The target is mannose-6-phosphate isomerase, a cupin superfamily protein from Eubacterium.

Target sequence: MIIQKADKKIEERQEMRGGVGNVIIEHVLPENEMCGAGRLYAKMIVPPGHSVGNHDHIHEREIYYILKGNAQGMDDGVSCTLSEGDVMITKDGGSHSIRNIDQGDLEVMALILFEADNE

Starting minibinder sequence: GFDFEKSLEEKRQKVIARIRKKAGDEKEAAEKAINFLNQLLAKIKLEQDAFEQQVVKLAKEMKAGGLSPTGFKLAALVVRSANVIRADLLAQ

Folding the sequences together gives this model.
């Protein structure tokens, strides 16, 4: 399977997880092509001042890899400025948010993998 | 044509069979997991953010009464299975 740039699934979410403004989700893979290993592999495009609100993950983990721009991240109450190349990993039972603090678009690769069960 | 409800029921039964096999003699754990599965599948057509919120909410409600080690494994199986079923059916 080959997915050209122009054929990628694009969706827009408003006030994502209680955040500010919209977020553009550019899917690398359709969810059903994740082969049951996860449910999201996408680039998030977050306009200036927009955010993904704080939310929980359960029986999964989410990885944010910063492709471009600067973000204020929060992971289980720990705040950190993130820049190009930085990674934030929120594990099973954790919560996180991310906000664009740059003047241009923030671009983040997002990957959600299902976890093995825990006690 | 594609029959959403029939496909959903077939997929649900396959997951129930996996739950029962993995639960073994732990019938209470199996029934809790089956109930959790049914709750999620009843919400399968929700918009993505809403579905994600229901997964977290219902998982926390099920865990509030305590889970055995098997119960935790079954909850993870249910979360994975519901997401896979939703992705497969909504792609149709």
């Amino acid at each position: 399977m080959i997915i050209q740039k122009a054929d990628k699934k694009i969706e827009e979410r408003q006030e994502m997880r209680g955040g500010v403004g919209n977020v553009i989700i550019e899917h690398v893979l359709p969810e059903n092509e994740m082969c049951g290993a996860g449910r999201l592999y996408a680039k998030m495009i977050v306009p200036p001042g927009h955010s993904v609100g704080n939310h929980d993950h359960i029986h999964e983990r989410e990885i944010y890899y910063i492709l471009k721009g600067n973000a204020q991240g929060m992971d289980d109450g720990v705040s950190c400025t993130l820049s190009e190349g930085d990674v934030m990993i929120t594990k099973d039972g954790g919560s996180h948010s991310i906000r664009n603090i740059d003047q241009g678009d923030l671009e983040v690769m997002a990957l959600i993998l299902f976890e093995a069960d825990n006690e | 044509g594609f029959d959403f409800e029939k496909s959903l029921e077939e997929k649900r039964q396959k997951v129930i069979a996996r739950i029962r096999k993995k639960a073994g003699d732990e019938k209470e754990a199996a029934e809790k997991a089956i109930n959790f599965l049914n709750q999620l599948l009843a919400k399968i057509k929700l918009e993505q953010d809403a579905f994600e919120q229901q997964v977290v909410k219902l998982a926390k409600e099920m865990k509030a009464g305590g889970l055995s080690p098997t119960g935790f494994k079954l909850a993870a199986l249910v979360v994975r299975s519901a997401n896979v079923i939703r992705a497969d059916l909504l792609a149709q």

Nothing here has been measured in a lab; every structure and every change in binding is a computer prediction.

## Positions 52 and 72

With tryptophan in place of Glu52 and tyrosine in place of Phe72, is the binder better, worse or equivalent? It is predicted to be far worse. In the starting design, Glu52 on helix 3 forms salt bridges with the target's Arg17 and Arg39, while Phe72 on helix 4 only grazes the target's His59. The variant cannot be placed reliably on the target, so there are no new contacts to inspect, and neither replacement can be blamed alone.

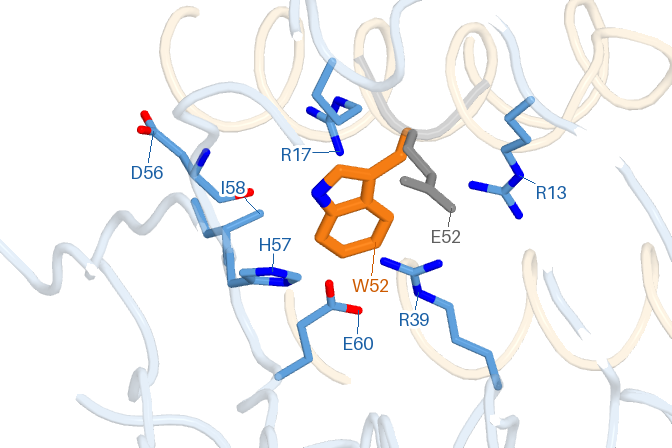
Tryptophan (orange) in place of Glu52 (gray), with the variant overlaid on the earlier pose and target residues including Arg17 and Arg39 in blue. The close-ups each come from a single predicted structure, whose polar contacts are dashed; the text counts only contacts that most of the models share.

## Position 75

With methionine in place of Ala75, how well does the design bind? Less well than before, the model suggests. Both side chains rest against the target's His59 from helix 4, but in the variant the binder's Ala59 loses contact with the target's Ile58. Methionine may disturb the fit nearby. The starting sequence remains the working design.

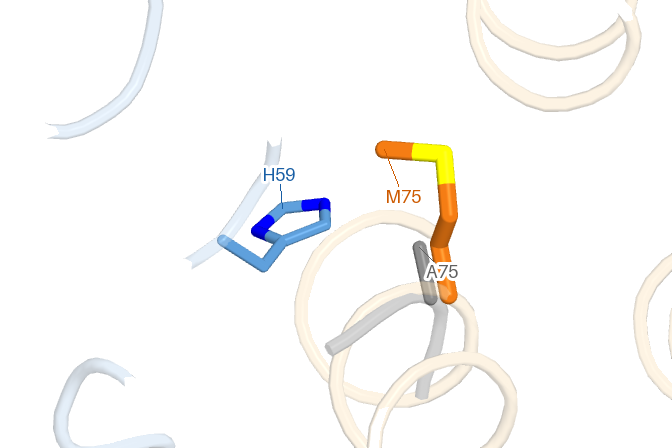
Methionine in place of Ala75, beside the target's His59.

## Positions 72 and 76

Can a variant with aspartate in place of Phe72 and glycine in place of Ala76 out-bind the working design? Yes, it is predicted to, and both replacements are carried forward. Position 72 only brushes the target's His59, before and after. One turn along helix 4, Ala76 lies against the target's His59 and Asp117, whereas glycine keeps just a faint touch on His59. Removing bulk may let the helix settle more comfortably, but the two effects cannot be separated.

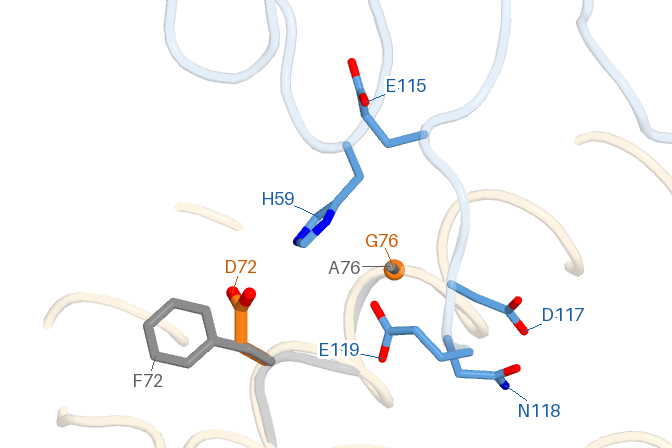
Aspartate in place of Phe72 and glycine in place of Ala76, near the target's His59 and Asp117.

## Position 52

Is arginine in place of Glu52 beneficial, detrimental or neutral? It is detrimental to predicted binding, so glutamate stays. In the working design, this glutamate pairs with the target's Arg13, Arg17 and Arg39. Arginine gains a hydrogen bond to the backbone of the target's Asp56, but brings positive charge close to Arg17 and Arg39, making repulsion the likely problem. The binder's Val56 also loses contact with the target's Asp56.

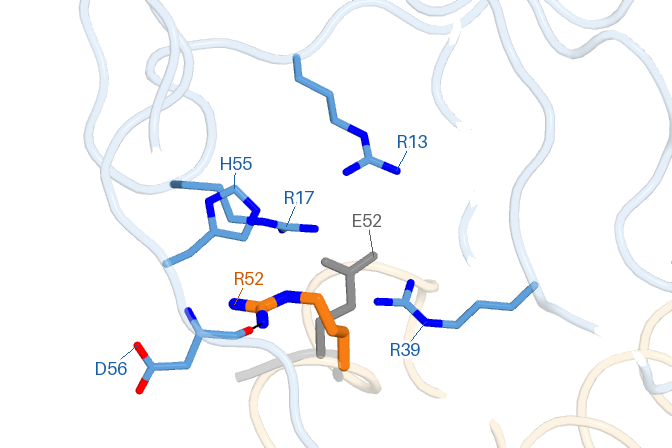
Arginine in place of Glu52, with the target's Arg13, Arg17, Arg39 and Asp56.

## Positions 63 and 80

Should leucine in place of Lys63 and methionine in place of Arg80 go forward? No, together they seem to undermine modelled binding severely. Lys63 on helix 3 hardly reaches the target's Ile58, but Arg80 on helix 4 leans on the target's Phe114 and forms a salt bridge with its Asp117. Methionine cannot supply that charge, which is one possible explanation. However, the variant yields no trustworthy bound structure, and either replacement could be responsible.

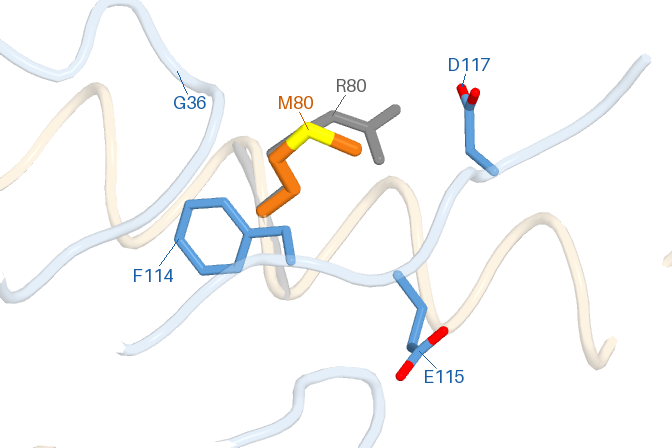
Methionine in place of Arg80, overlaid on the earlier pose near the target's Phe114 and Asp117.

## Position 76

Does leucine in place of Gly76 make a better, worse or equivalent binder? A far worse one, by prediction. Where glycine scarcely meets the target's His59, leucine presses against His59, Glu115 and Asp117, and the binder's Lys73 now reaches the target's Glu119. Extra contact is not always useful: a bulky hydrocarbon probably crowds this spot and may screen the acidic groups from water. Glycine stays.

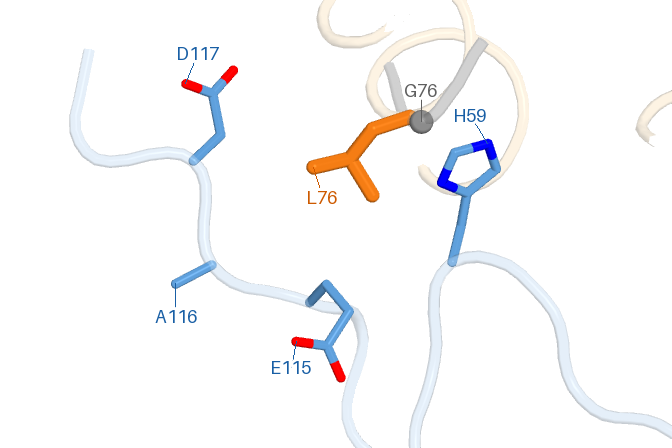
Leucine in place of Gly76, with the target's His59, Glu115 and Asp117.

## Positions 60 and 63

With histidine in place of Lys60 and threonine in place of Lys63, how does binding fare? It is expected to weaken, and the pair is dropped. Lys60 on helix 3 forms a salt bridge with the target's Asp56, while the shorter, mostly neutral histidine only skims Asp56 and nearby Ile58. Threonine gives up the light touch that Lys63 has on that isoleucine. The lost salt bridge is the likelier cause, though no variant isolates it.

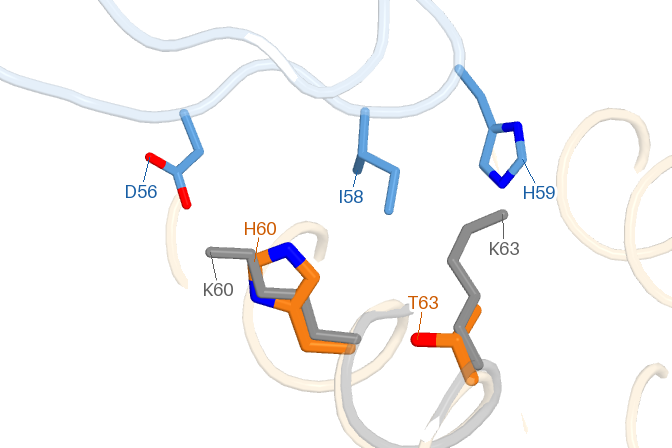
Histidine in place of Lys60 and threonine in place of Lys63, near the target's Asp56, Ile58 and His59.

## Position 84

Can the variant with glutamine in place of Val84 beat the working design? No, the two tie in the predictions, and valine stays. Either side chain on helix 4 makes only glancing contact with Gly36 in a target loop, so a more polar residue appears to have little to gain or lose. A new hydrogen bond from the binder's Arg80 to the backbone of the target's Glu115 brings no evident benefit.

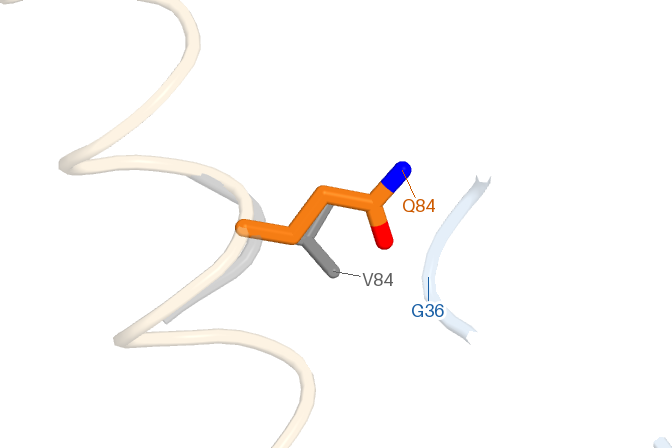
Glutamine in place of Val84, near the target's Gly36.

## Position 72

Is arginine in place of Asp72 helpful, harmful or neutral? Its computed effect is neutral, so aspartate is retained. Both residues sit at the fringe of the target's His59. Since even a charge reversal makes little difference, the earlier gain from changing positions 72 and 76 probably does not depend on a negative charge here.

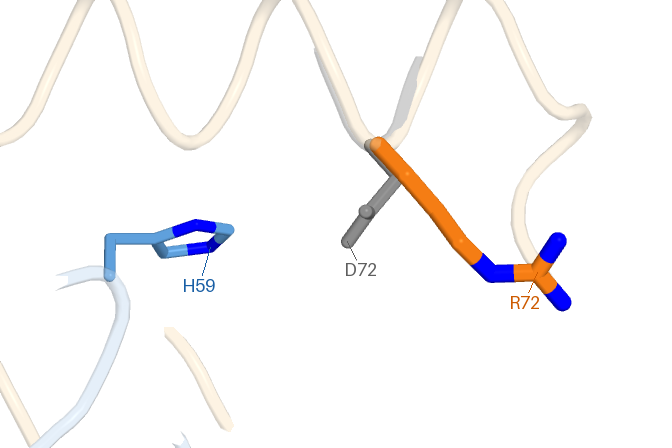
Arginine in place of Asp72, near the target's His59.

## Positions 87 and 88

Are lysine in place of Ala87 and glutamate in place of Asp88 worth taking forward? They are optional, since predicted binding seems unaffected, and they are left out. Ala87 on helix 4 sits against Glu31 and Asn32 in a target helix. Lysine keeps only the Glu31 contact and forms no salt bridge, despite the opposite charges. Either acid at binder position 88 just grazes the target's Asn32.

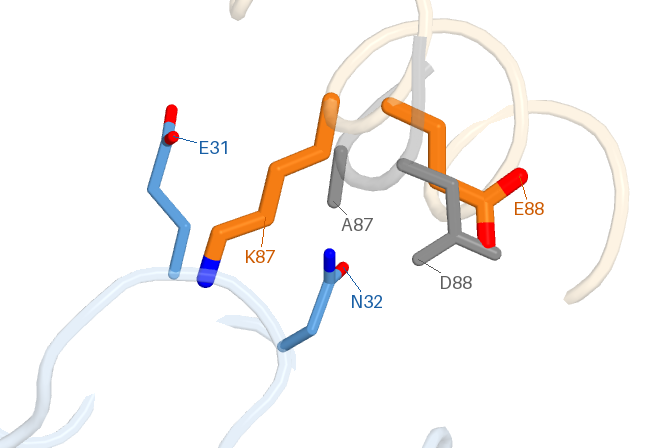
Lysine in place of Ala87 and glutamate in place of Asp88, with the target's Glu31 and Asn32.

## Position 75 again

Does glutamine in place of Ala75 leave the binder better, worse or equivalent? Better, according to the model, and it joins the working design. Glutamine preserves alanine's contact with the target's His59 and adds a hydrogen bond to it. Methionine is similar in size but fares worse than alanine, which suggests that the benefit comes from the polar amide.

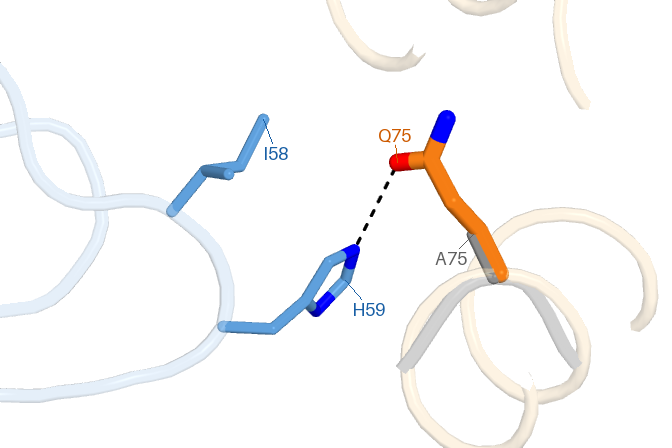
Glutamine in place of Ala75, beside the target's Ile58 and His59.

## Position 83

With tyrosine in place of Asn83, how well does the design bind? Better than before, the prediction says, and tyrosine is kept. Both residues reach from helix 4 to Arg39 and Phe114 on the target's strands. The partners are unchanged, but an aromatic ring plausibly offers a broader surface to the arginine's flat end and the phenylalanine's ring. The gain comes even though the binder's Asp49 no longer nestles against the target's Arg17.

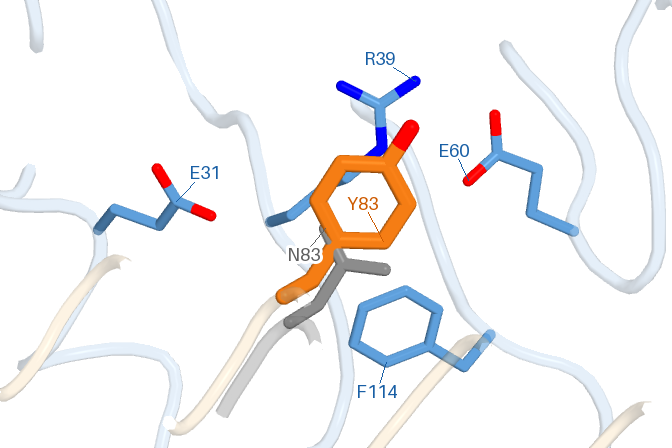
Tyrosine in place of Asn83, with target residues including Arg39 and Phe114.

## Alanine at position 52

Can a variant with alanine in place of Glu52 out-bind the working design? No, it is predicted to tie, and glutamate stays. Alanine loses the salt bridges to the target's Arg17 and Arg39 and hardly reaches either residue. Meanwhile, the binder's Gln48 leaves the target's Arg13 to form hydrogen bonds with its Glu31 and the backbone of Arg39. That shift may compensate, or the salt bridges may be worth less than they appear.

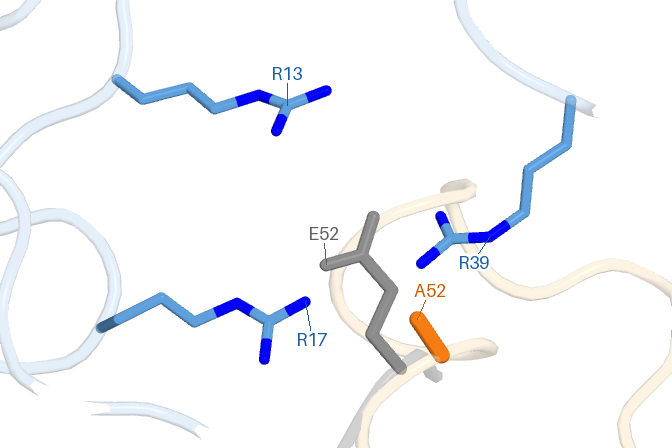
Alanine in place of Glu52, with the target's Arg13, Arg17 and Arg39.

## Position 87

Is tyrosine in place of Ala87 beneficial, detrimental or neutral? It is strongly detrimental in the model, and is discarded. Alanine meets the target's Glu31 and Asn32, whereas tyrosine meets Glu31 and Arg39. Losing Asn32 is unlikely to be the whole story, because the lysine variant loses it without harm. The rigid ring may crowd the area where the binder's Tyr83 now lies, though the contacts do not settle this.

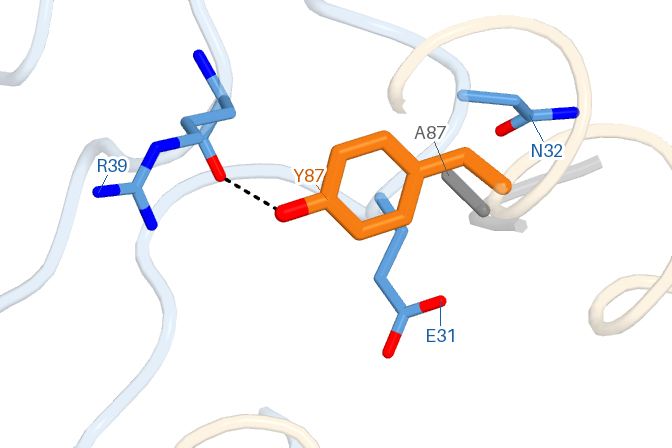
Tyrosine in place of Ala87, with the target's Glu31, Asn32 and Arg39.

## Aspartate at position 52

Should aspartate in place of Glu52 go forward? It is optional, as computed binding is about the same. The shorter acid no longer lies snugly against the target's Arg39, but it still forms salt bridges with both Arg17 and Arg39. The exact reach of this side chain seems unimportant, and the working design keeps glutamate.

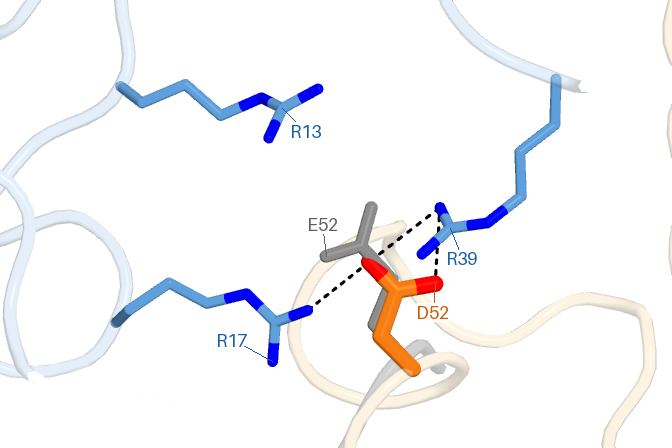
Aspartate in place of Glu52, with the target's Arg13, Arg17 and Arg39.

## Position 59

Is the binder better, worse or equivalent with asparagine in place of Ala59? It is predicted to be far worse, so alanine stays. Both residues on helix 3 contact the target's Ile58, and in the variant the binder's Val56 does too. However, the binder's Gln75 loses its hydrogen bond to the target's His59. A larger, polar side chain probably suits the hydrophobic isoleucine poorly and unsettles the fit along this loop.

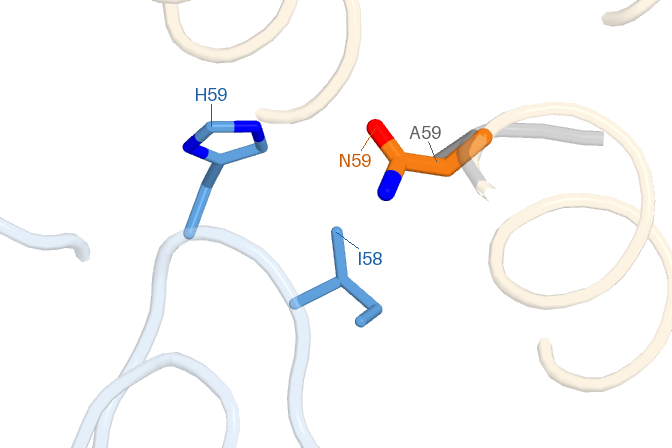
Asparagine in place of the binder's Ala59, beside the target's Ile58 and His59.

## Glutamine at position 52

With glutamine in place of Glu52, how well does the design bind? About as well as before, by prediction, so it is not adopted. Glutamine stays against the target's Arg17 and Arg39, trading the salt bridges for hydrogen bonds to Arg17 and the backbone of the target's Asp56. Like the alanine variant, it suggests that a negative charge here is dispensable.

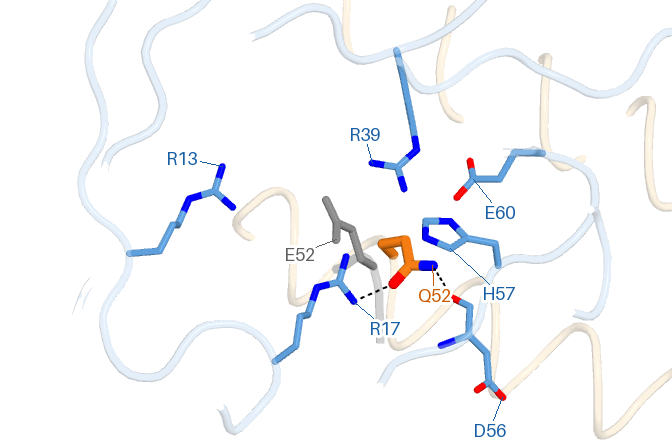
Glutamine in place of Glu52, with target residues including Arg17, Arg39 and Asp56.

## What this target wants

The best design has aspartate in place of Phe72, glutamine in place of Ala75, glycine in place of Ala76 and tyrosine in place of Asn83. It is predicted to bind far better than the starting design, with a confidently modelled interface.

Final sequence: GFDFEKSLEEKRQKVIARIRKKAGDEKEAAEKAINFLNQLLAKIKLEQDAFEQQVVKLAKEMKAGGLSPTGDKLQGLVVRSAYVIRADLLAQ

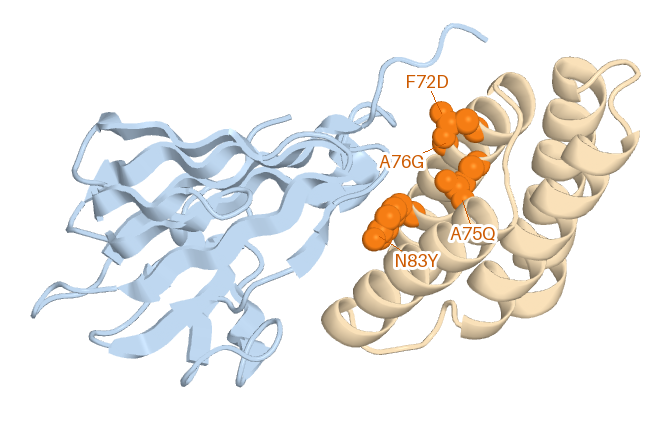
The final complex, with the target in pale blue, the binder in pale orange and the changed side chains as orange spheres.

Helices 3 and 4 of the binder carry most of the interface, joined by a salt bridge from Lys22 on helix 1 to the target's Asp117. Around the target's Ile58 and His59 loop, the predictions favor a small alanine at binder position 59, a hydrogen-bonding glutamine at 75 and minimal bulk at 76. Against the target's Arg39 and Phe114, they favor an aromatic tyrosine at 83. They also support keeping Lys60, opposite the target's Asp56, and Arg80, against its Phe114, although that evidence comes from paired replacements. The binder's Gln48, Asp49, Val56 and Val79 make contacts too, but are never varied.

Binder position 52 accepts either acid, glutamine or alanine, but positive charge is best kept away from the target arginines it faces. Positions 72, 84 and 88 appear more forgiving, and alanine suffices at 87. The predictions argue against methionine at 75 and, most strongly among single replacements, against asparagine at 59, leucine at 76 and tyrosine at 87, each of which puts a larger side chain where a small one already fits.